The target is the small ribosomal subunit protein bS6 from Chloroflexota.

Target sequence: MVAQRVRDYEMVIILSPEATEDELTGILDRVDGWITERGGEIKERDIWGLKRFAYPIKKFMEGNYSLTTFKIDVGMAQDLDRYLKSSEDILRALVVKL

Starting nanobody, numbered sequentially along the chain: QVQLVESGGGLVQAGGSLRLSCAASGSTFRILMAGWYRQAPGKERELVAAILLRVFQNYADSVKGRFTISRDNAKNTVYLQMNSLKPEDTAVYYCNFFVRIYEGGSRVNDDYWGKGTPVTVSS

The predicted pose of the binder on its target:
Amino acid sequence: MVAQRVRDYEMVIILSPEATEDELTGILDRVDGWITERGGEIKERDIWGLKRFAYPIKKFMEGNYSLTTFKIDVGMAQDLDRYLKSSEDILRALVVKL
Amino acid sequence: QVQLVESGGGLVQAGGSLRLSCAASGSTFRILMAGWYRQAPGKERELVAAILLRVFQNYADSVKGRFTISRDNAKNTVYLQMNSLKPEDTAVYYCNFFVRIYEGGSRVNDDYWGKGTPVTVSS
């Protein structure tokens, strides 16, 4: 049996550069809800705003960036990756264990 | 405030290698994103490589497989290893850090740029 282990994570979520503040907040709240529904805890949300690379680096790297710090079980972090990849309104998400 | 200092540039023959360093000093800060840009005479500044947080790298197509970005958190330093250099890599190379700063009980995010380090690749 594998014991449940909660760890600290960060994720960067990149959303459309054309998204409104309400759209951004709605999507981020949905992701936070996914985490809390699975026993996770949201620690901090840091909105970076629109980030632009001076050169085209694949379309999904230009957009509205946010950083979320949270706790979740290590097994659920892999499920989070799959959830984020399946979300059509998220251009890119990057999850990092602390 | 944060100061960035590039080093490691110079003159090198085609096919050679250089390692650029970008060291940061100043206030207590955390590097959120770092990048290397370059600007050749008469051209616009272009992104060469970027690292997001500690692990996610991206590269311009023209340097993929030849250049590697990395960071050393203990030294607050970001590196660009440049291998198989070509004359078209000749440019002034600039580092950029997007950082979170902790000062006076508050925190803010801000961008900082180095002054640049010239790289010349001769035939």
């Amino acid at each position: 049996m594998v014991a449940q282990r909660v760890r600290d994570y960060e994720m960067v979520i990149i959303l459309s550069p054309e998204a409104t503040e309400d759209e951004l907040t709605g999507i981020l709240d949905r992701v936070d809800g996914w985490i809390t529904e699975r026993g996770g805890e949201i620690k901090e949300r840091d909105i970076w705003g629109l980030k632009r690379f001076a050169y085209p680096i694949k379309k999904f790297m230009e957009g509205n960036y946010s950083l979320t710090t949270f706790k979740i079980d290590v097994g659920m972090a892999q499920d989070l990756d799959r959830y984020l990849k399946s979300s059509e309104d998220i251009l890119r998400a990057l999850v990092v264990k602390l | 405030q944060v100061q960035l200092v590039e080093s490691g540039g110079g003159l090198v023959q085609a096919g050679g290698s250089l390692r650029l360093s970008c060291a940061a000093s100043g206030s207590t800060f955390r590097i959120l994103m770092a990048g290397w840009y370059r600007q050749a005479p008469g051209k616009e500044r272009e992104l060469v490589a970027a690292i997001l947080l500690r692990v996610f790298q991206n590269y311009a197509d023209s340097v993929k497989g030849r250049f590697t970005i990395s960071r050393d958190n203990a030294k607050n330093t970001v590196y660009l290893q440049m291998n198989s250099l070509k004359p078209e890599d000749t440019a002034v190379y600039y580092c950029n850090f997007f950082v979170r700063i902790y000062e006076g009980g508050s925190r803010v995010n801000d961008d900082y740029w180095g002054k640049g380090t010239p790289v010349t690749v001769s035939s």

All structures and outcomes here are computed predictions rather than measurements.

## Design 1: R54K

Consider R54K in the binder's CDR2. Relative to the baseline, here the starting nanobody, predicted affinity is essentially unchanged. The arginine only grazes target V96, K97 and L98, and lysine finds no lasting partner. Nearby, binder F56 trades target V96 for R92. Exchanging one long, positive side chain for another seems to matter little here, and the edit is not kept.

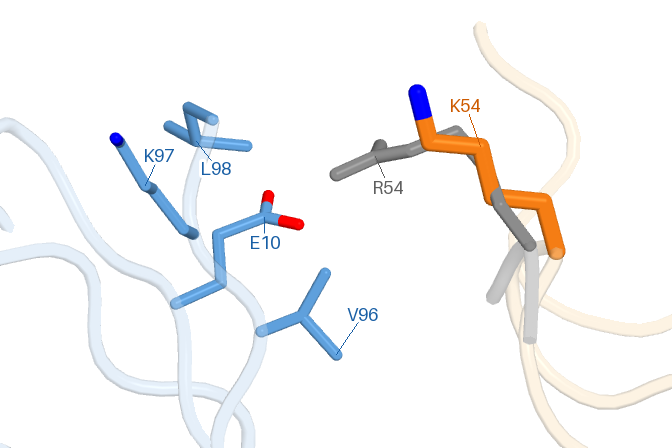
R54K near target E10, V96, K97 and L98, with the old side chain in gray, the new one in orange and target residues in blue. Here and below, any dashes link polar atoms that lie close in one sampled model; the text counts only contacts that most of the models share.

## Design 2: R100L

The R100L variant's predicted affinity for the target decreases. In CDR3, R100 lies against target D46 and forms a salt bridge with it, whereas leucine is uncharged and hardly reaches it. Binder L53 and R54 gain contacts with target E10, and R54 with the K97 backbone, while framework L47 loses target F53. The gains apparently cannot make up for the missing charge pair, so R100 stays.

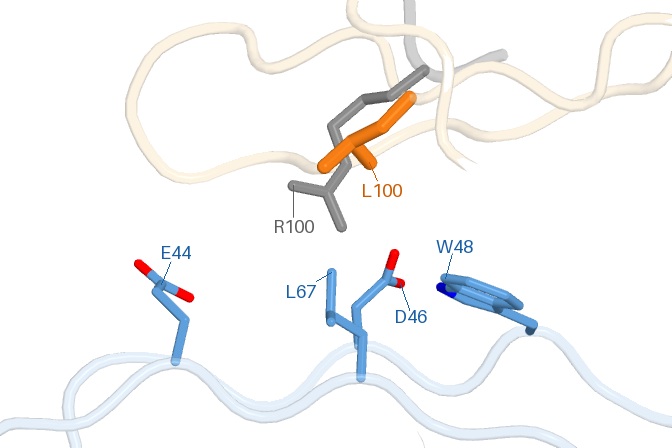
R100L with target E44, D46, W48 and L67.

## Design 3: L53F

Binding after L53F is predicted to be much weaker. In the baseline, this CDR2 leucine rests on V12, L67 and V96, a hydrophobic patch on the target's strands. With phenylalanine, the nanobody cannot be placed reliably, so there are no new contacts to compare. The rigid ring may be too bulky for the space, and leucine is retained.

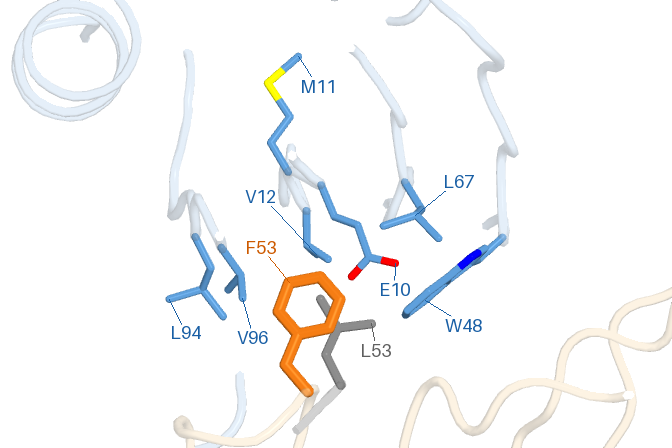
L53F among target V12, W48, L67, L94 and V96.

## Design 4: F98Y

The CDR3 edit F98Y is classed as neutral for predicted affinity. Tyrosine lies against target W48 and K51 just as phenylalanine does, while binder F56 moves from target V96 to R92. The ring appears to do the work, with the added hydroxyl tolerated but unrewarded. The baseline stands.

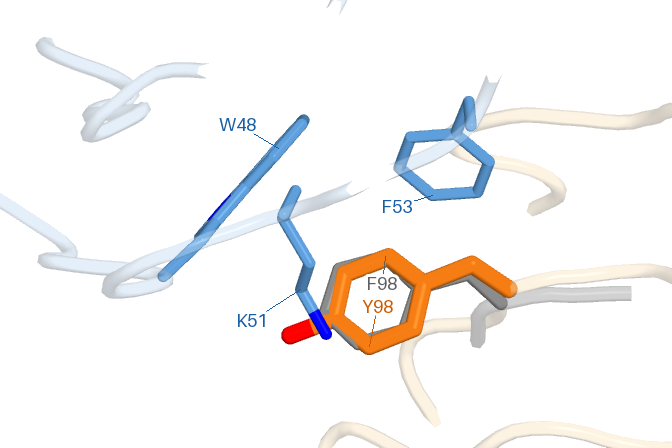
F98Y with target W48, K51 and F53.

## Design 5: R100D

In the R100D variant, predicted recognition of the target is poorer than in the baseline. The salt bridge to target D46 gives way to two negative charges close together. The pose shifts, binder R107 takes over the pairing with D46, and binder M33 loses target Y65. Together with R100L, this suggests that position 100 needs its positive charge, and the edit is dropped.

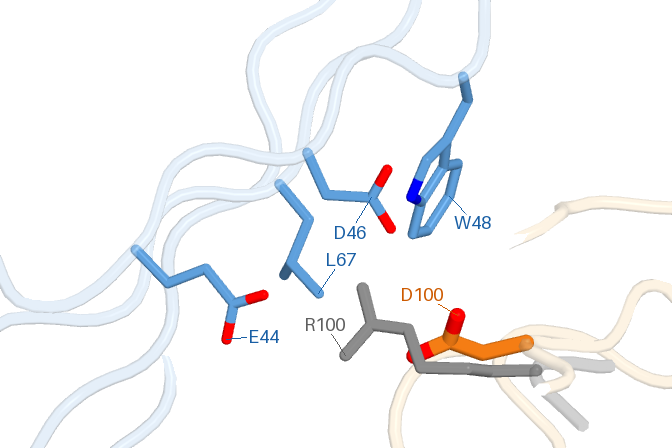
R100D with target E44, D46, W48 and L67.

## Design 6: R107L

Consider R107L, also in CDR3. Predicted affinity is about level with the baseline. The arginine's salt bridge to target E44 disappears, and leucine makes no persistent contact in its place. This charge pair seems to be worth less than the one at position 100, perhaps because water competes for it more easily. The edit is not adopted.

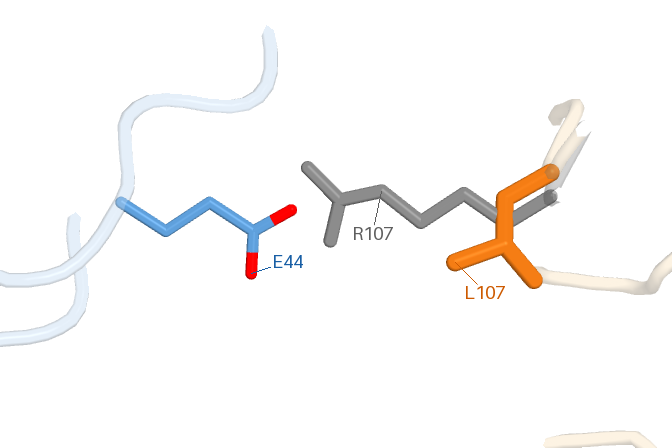
R107L with target E44.

## Design 7: F98L

The F98L variant's predicted affinity falls sharply. The baseline's ring lies against target W48 and K51, but with leucine no dependable binding arrangement emerges. Since tyrosine is tolerated, hydrophobicity alone is probably not enough. A broad, flat ring may be needed to cover the tryptophan and the lysine's hydrocarbon chain. F98 stays.

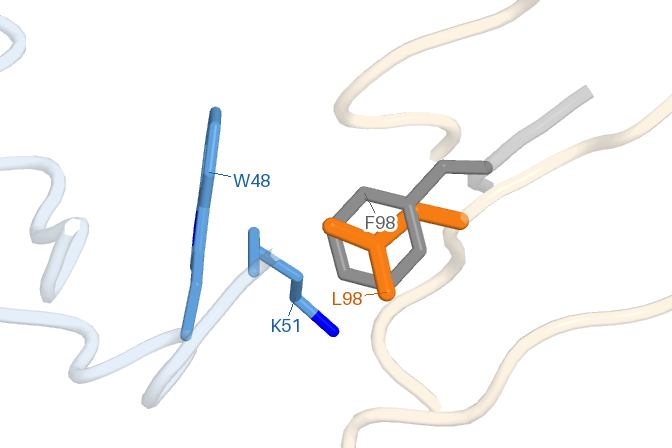
F98L with target W48 and K51.

## Design 8: L52Y

Binding after L52Y is expected to be far weaker. This CDR2 leucine nestles against target V12, W48 and L94, and with tyrosine the nanobody's position becomes uncertain. A larger side chain with a polar tip plausibly crowds this hydrophobic surface, much as a ring may at neighbouring position 53. The edit is discarded.

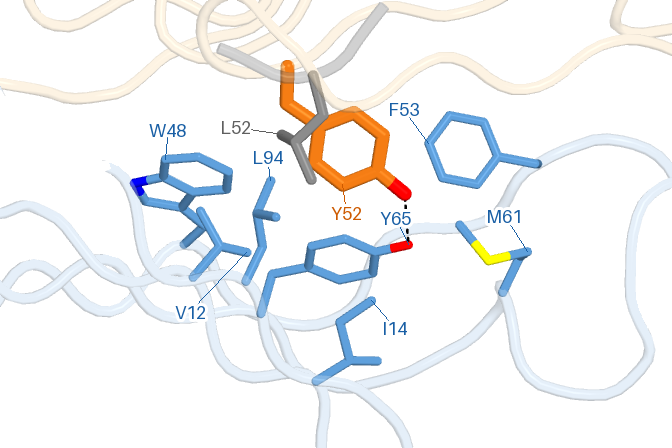
L52Y among target V12, W48, F53, Y65 and L94.

## Design 9: L32I

The CDR1 edit L32I is classed as strongly reducing predicted affinity. Leucine contacts target W48, while the isoleucine variant yields no trustworthy model of the complex. The two residues are isomers, so shape is the likely issue: branching next to the backbone could disturb the loop or its fit to the tryptophan. Leucine remains.

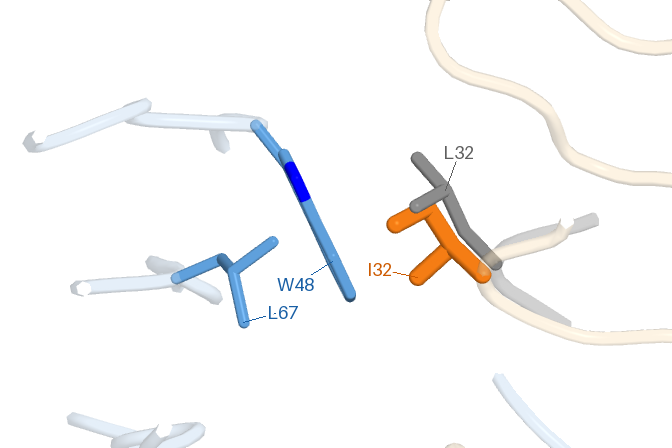
L32I with target W48 and L67.

## Design 10: R54G

In the R54G variant, predicted recognition is greatly improved over the baseline. The arginine's glancing contacts with target V96, K97 and L98 vanish, and glycine makes no stable ones. The pose shifts, however, and binder N58 gains a hydrogen bond to the backbone of target A54. Since lysine brings no benefit, removing a long, positive side chain or freeing the backbone may let CDR2 settle better. This design becomes the baseline.

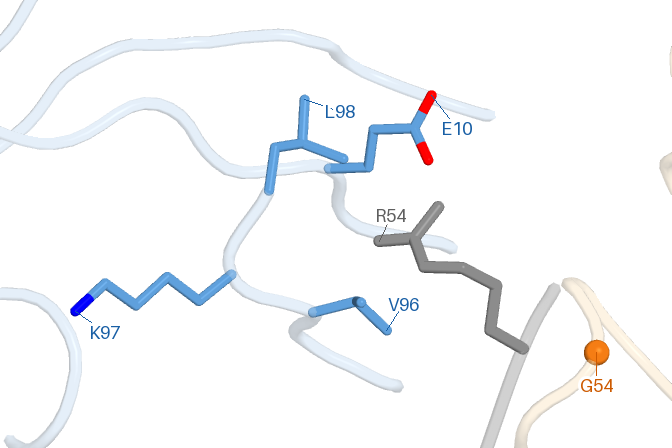
R54G near target E10, V96, K97 and L98.

## Design 11: F56Q

Consider F56Q in CDR2. Relative to the new baseline, predicted affinity is lowered. Phenylalanine only brushes target L94 in this pose, and glutamine actually sits more fully against it, but binder N58 loses its hydrogen bond to target A54. The local contacts do not explain the decline, though the ring may help hold the loop in place. F56 is retained.

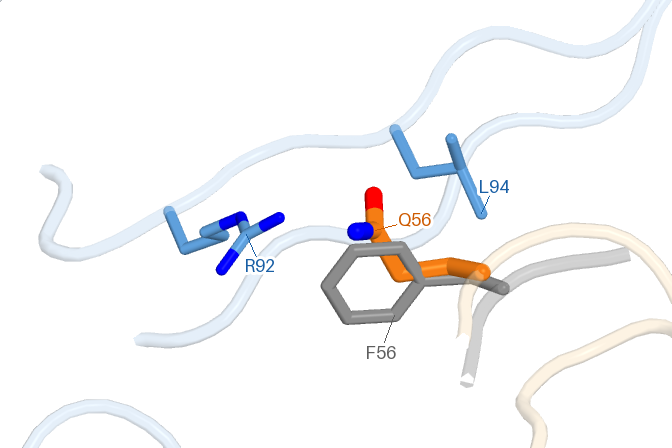
F56Q with target R92 and L94.

## Design 12: N58D

The N58D variant's predicted affinity increases. At this CDR2 position, aspartate preserves the hydrogen bond to the backbone of target A54 and also fits against A54 and Y55 in that target loop. Binder M33 gains contact with target W48. A carboxylate is a strong hydrogen-bond acceptor, and its charge may suit the nearby target R92. The baseline now carries R54G/N58D.

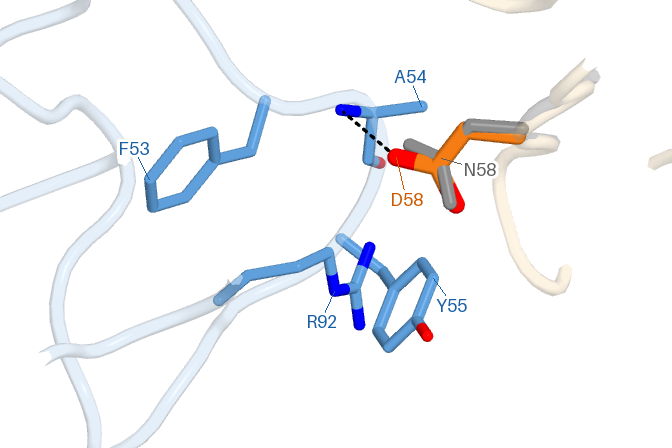
N58D with target F53, A54, Y55 and R92.

## Design 13: R107S

Binding after R107S is predicted to be about the same. In this baseline, R107 forms salt bridges with target E44 and D46, while serine has no consistent partner. Binder R100 picks up a salt bridge to E44, which may compensate. As with leucine, the arginine appears dispensable, but replacing it brings no gain and the baseline is unchanged.

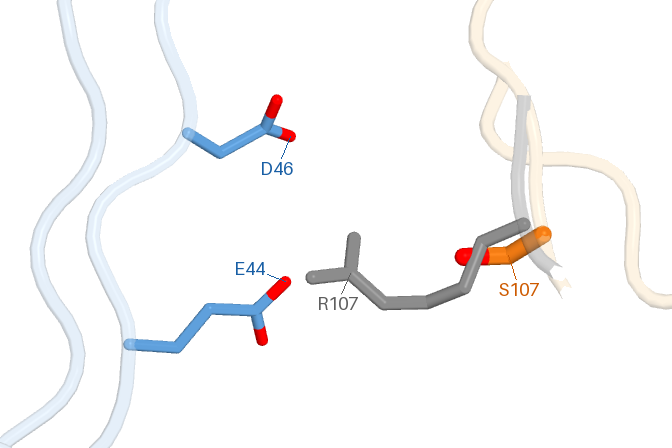
R107S with target E44 and D46.

## Design 14: F56Q

F56Q, now on the R54G/N58D baseline, is classed as reducing predicted affinity. Phenylalanine lies against target R92 and L94, whereas glutamine meets K59 and L94 in a shifted pose. Binder M33, E46 and L47 find new contacts, but L47 leaves target R52 and A54, and binder D58 loses its hydrogen bond to the A54 backbone. That bond is lost in both F56Q designs, which suggests that the ring helps position CDR2. The edit is again set aside.

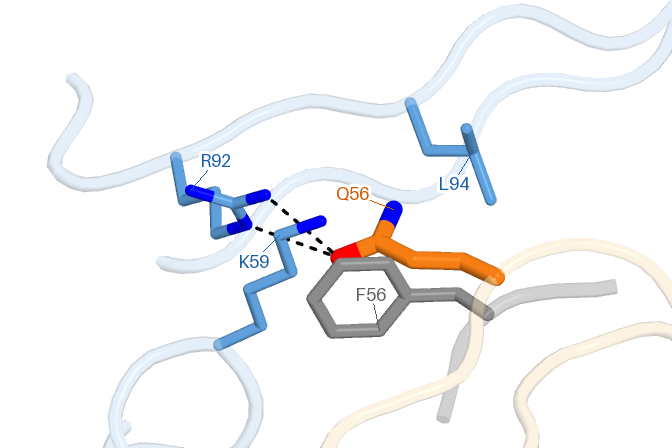
F56Q with target K59, R92 and L94.

## Design 15: N109D

In the N109D variant, predicted recognition is far poorer than in the baseline. This CDR3 asparagine hydrogen-bonds to target D46. Aspartate cannot donate such a bond and brings a like charge close, so repulsion is a likely cause. Binder M33 also loses target W48, and binder D58 its bond to target A54. The substitution that helps at position 58 thus meets very different surroundings here, and N109 stays.

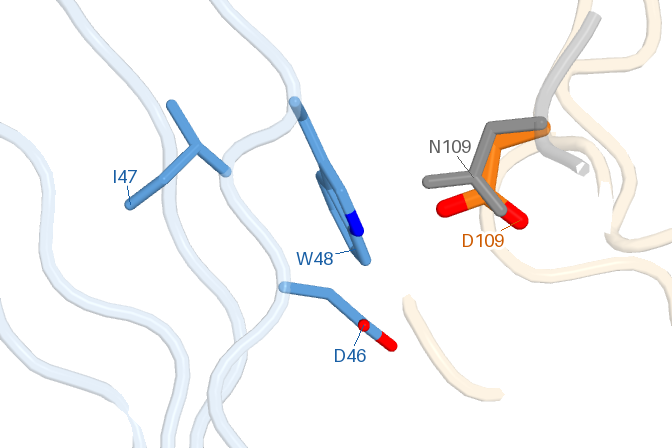
N109D with target D46, I47 and W48.

## Design 16: F98Q

Consider F98Q. Relative to the baseline, predicted affinity is greatly lowered. The ring's contacts with target W48 and K51 are gone, and the nanobody adopts a different pose in which glutamine meets target F53. With the leucine and tyrosine variants, this points to an aromatic ring at position 98 as an anchor for the binding mode. The edit is not kept.

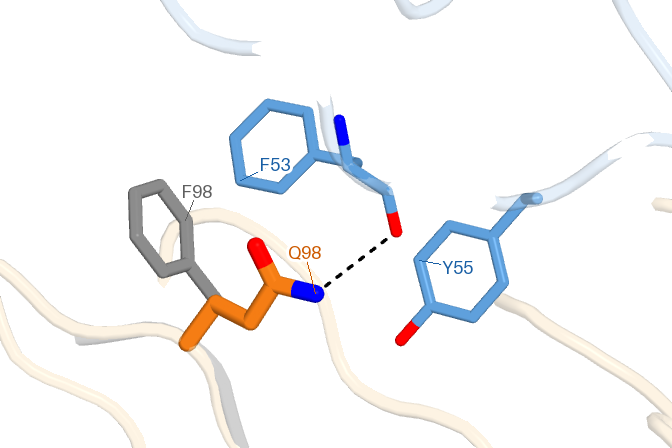
F98Q with target F53 and Y55, the old binder laid onto the new pose.

## Design 17: L52I

The L52I variant's predicted affinity increases. Leucine touches target V12, W48 and L94, and isoleucine keeps only L94. However, binder L53 gains target W48 and L67, and binder F56 moves from target R92 to V96. Binder D58 loses its hydrogen bond to target A54, so that bond is evidently not essential. Unlike bulky tyrosine, isoleucine may let its neighbours fit the hydrophobic patch better. The edit joins the baseline.

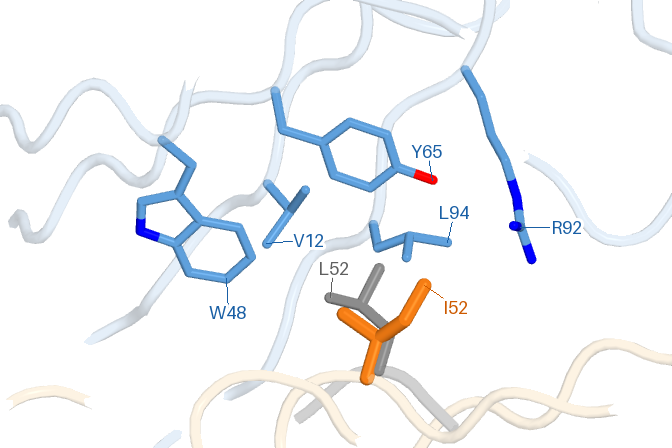
L52I among target V12, W48, Y65, R92 and L94.

## Design 18: D58S

Binding after D58S is predicted to be weaker. In the current baseline, D58 lies against target Y55 and forms a salt bridge with target R92. Serine keeps the Y55 contact but not the bridge, and binder L53 loses target W48. Aspartate's advantage over both neutral residues, asparagine and serine, suggests that its charge matters. D58 is retained.

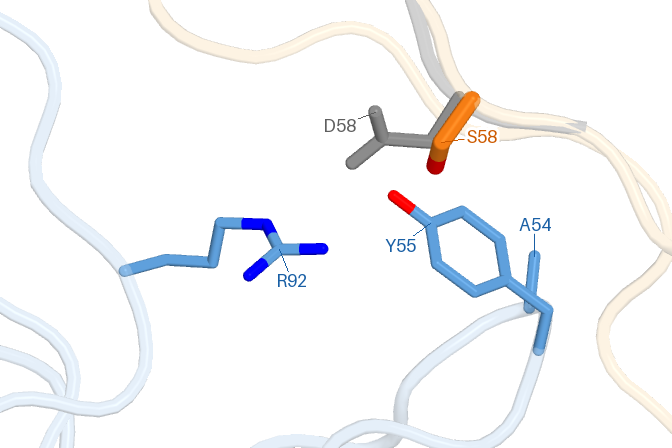
D58S with target A54, Y55 and R92.

## The final design and what the predictions favor

The best design carries L52I/R54G/N58D. Its interface is modelled with confidence, and it is predicted to bind far better than the starting nanobody.

Final sequence: QVQLVESGGGLVQAGGSLRLSCAASGSTFRILMAGWYRQAPGKERELVAAIILGVFQDYADSVKGRFTISRDNAKNTVYLQMNSLKPEDTAVYYCNFFVRIYEGGSRVNDDYWGKGTPVTVSS

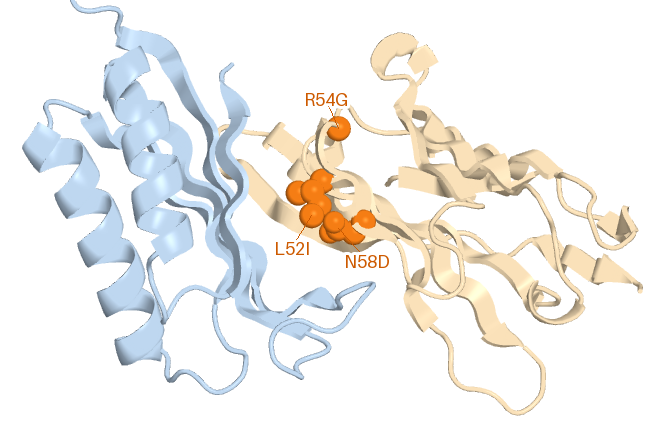
The final complex, with the target in pale blue, the binder in pale orange and the side chains that differ from the start as orange spheres.

The predictions favor a closely fitted hydrophobic centre around target W48, which binder L32, M33, L53 and F98 all contact. Position 98 needs an aromatic ring, either phenylalanine or tyrosine, and position 32 prefers leucine to isoleucine. Over target V12, L67, L94 and V96, the preferred arrangement is isoleucine at binder position 52, leucine at 53 and phenylalanine at 56. Glycine at 54 gives the largest predicted gain without a lasting contact of its own.

Around this centre, the predictions favor complementary polar groups: binder R100 and the hydrogen-bond donor N109 facing target D46, and binder D58 facing target R92. Binder R107 is replaceable. The salt bridges from binder R30 to target E10 and from binder D111 to target K51 are present but untested, as are the contacts of binder M33 and framework L47.

The changes to avoid are negative charge near target D46, aromatic bulk at binder positions 52 and 53, and removal of the rings at 56 and 98.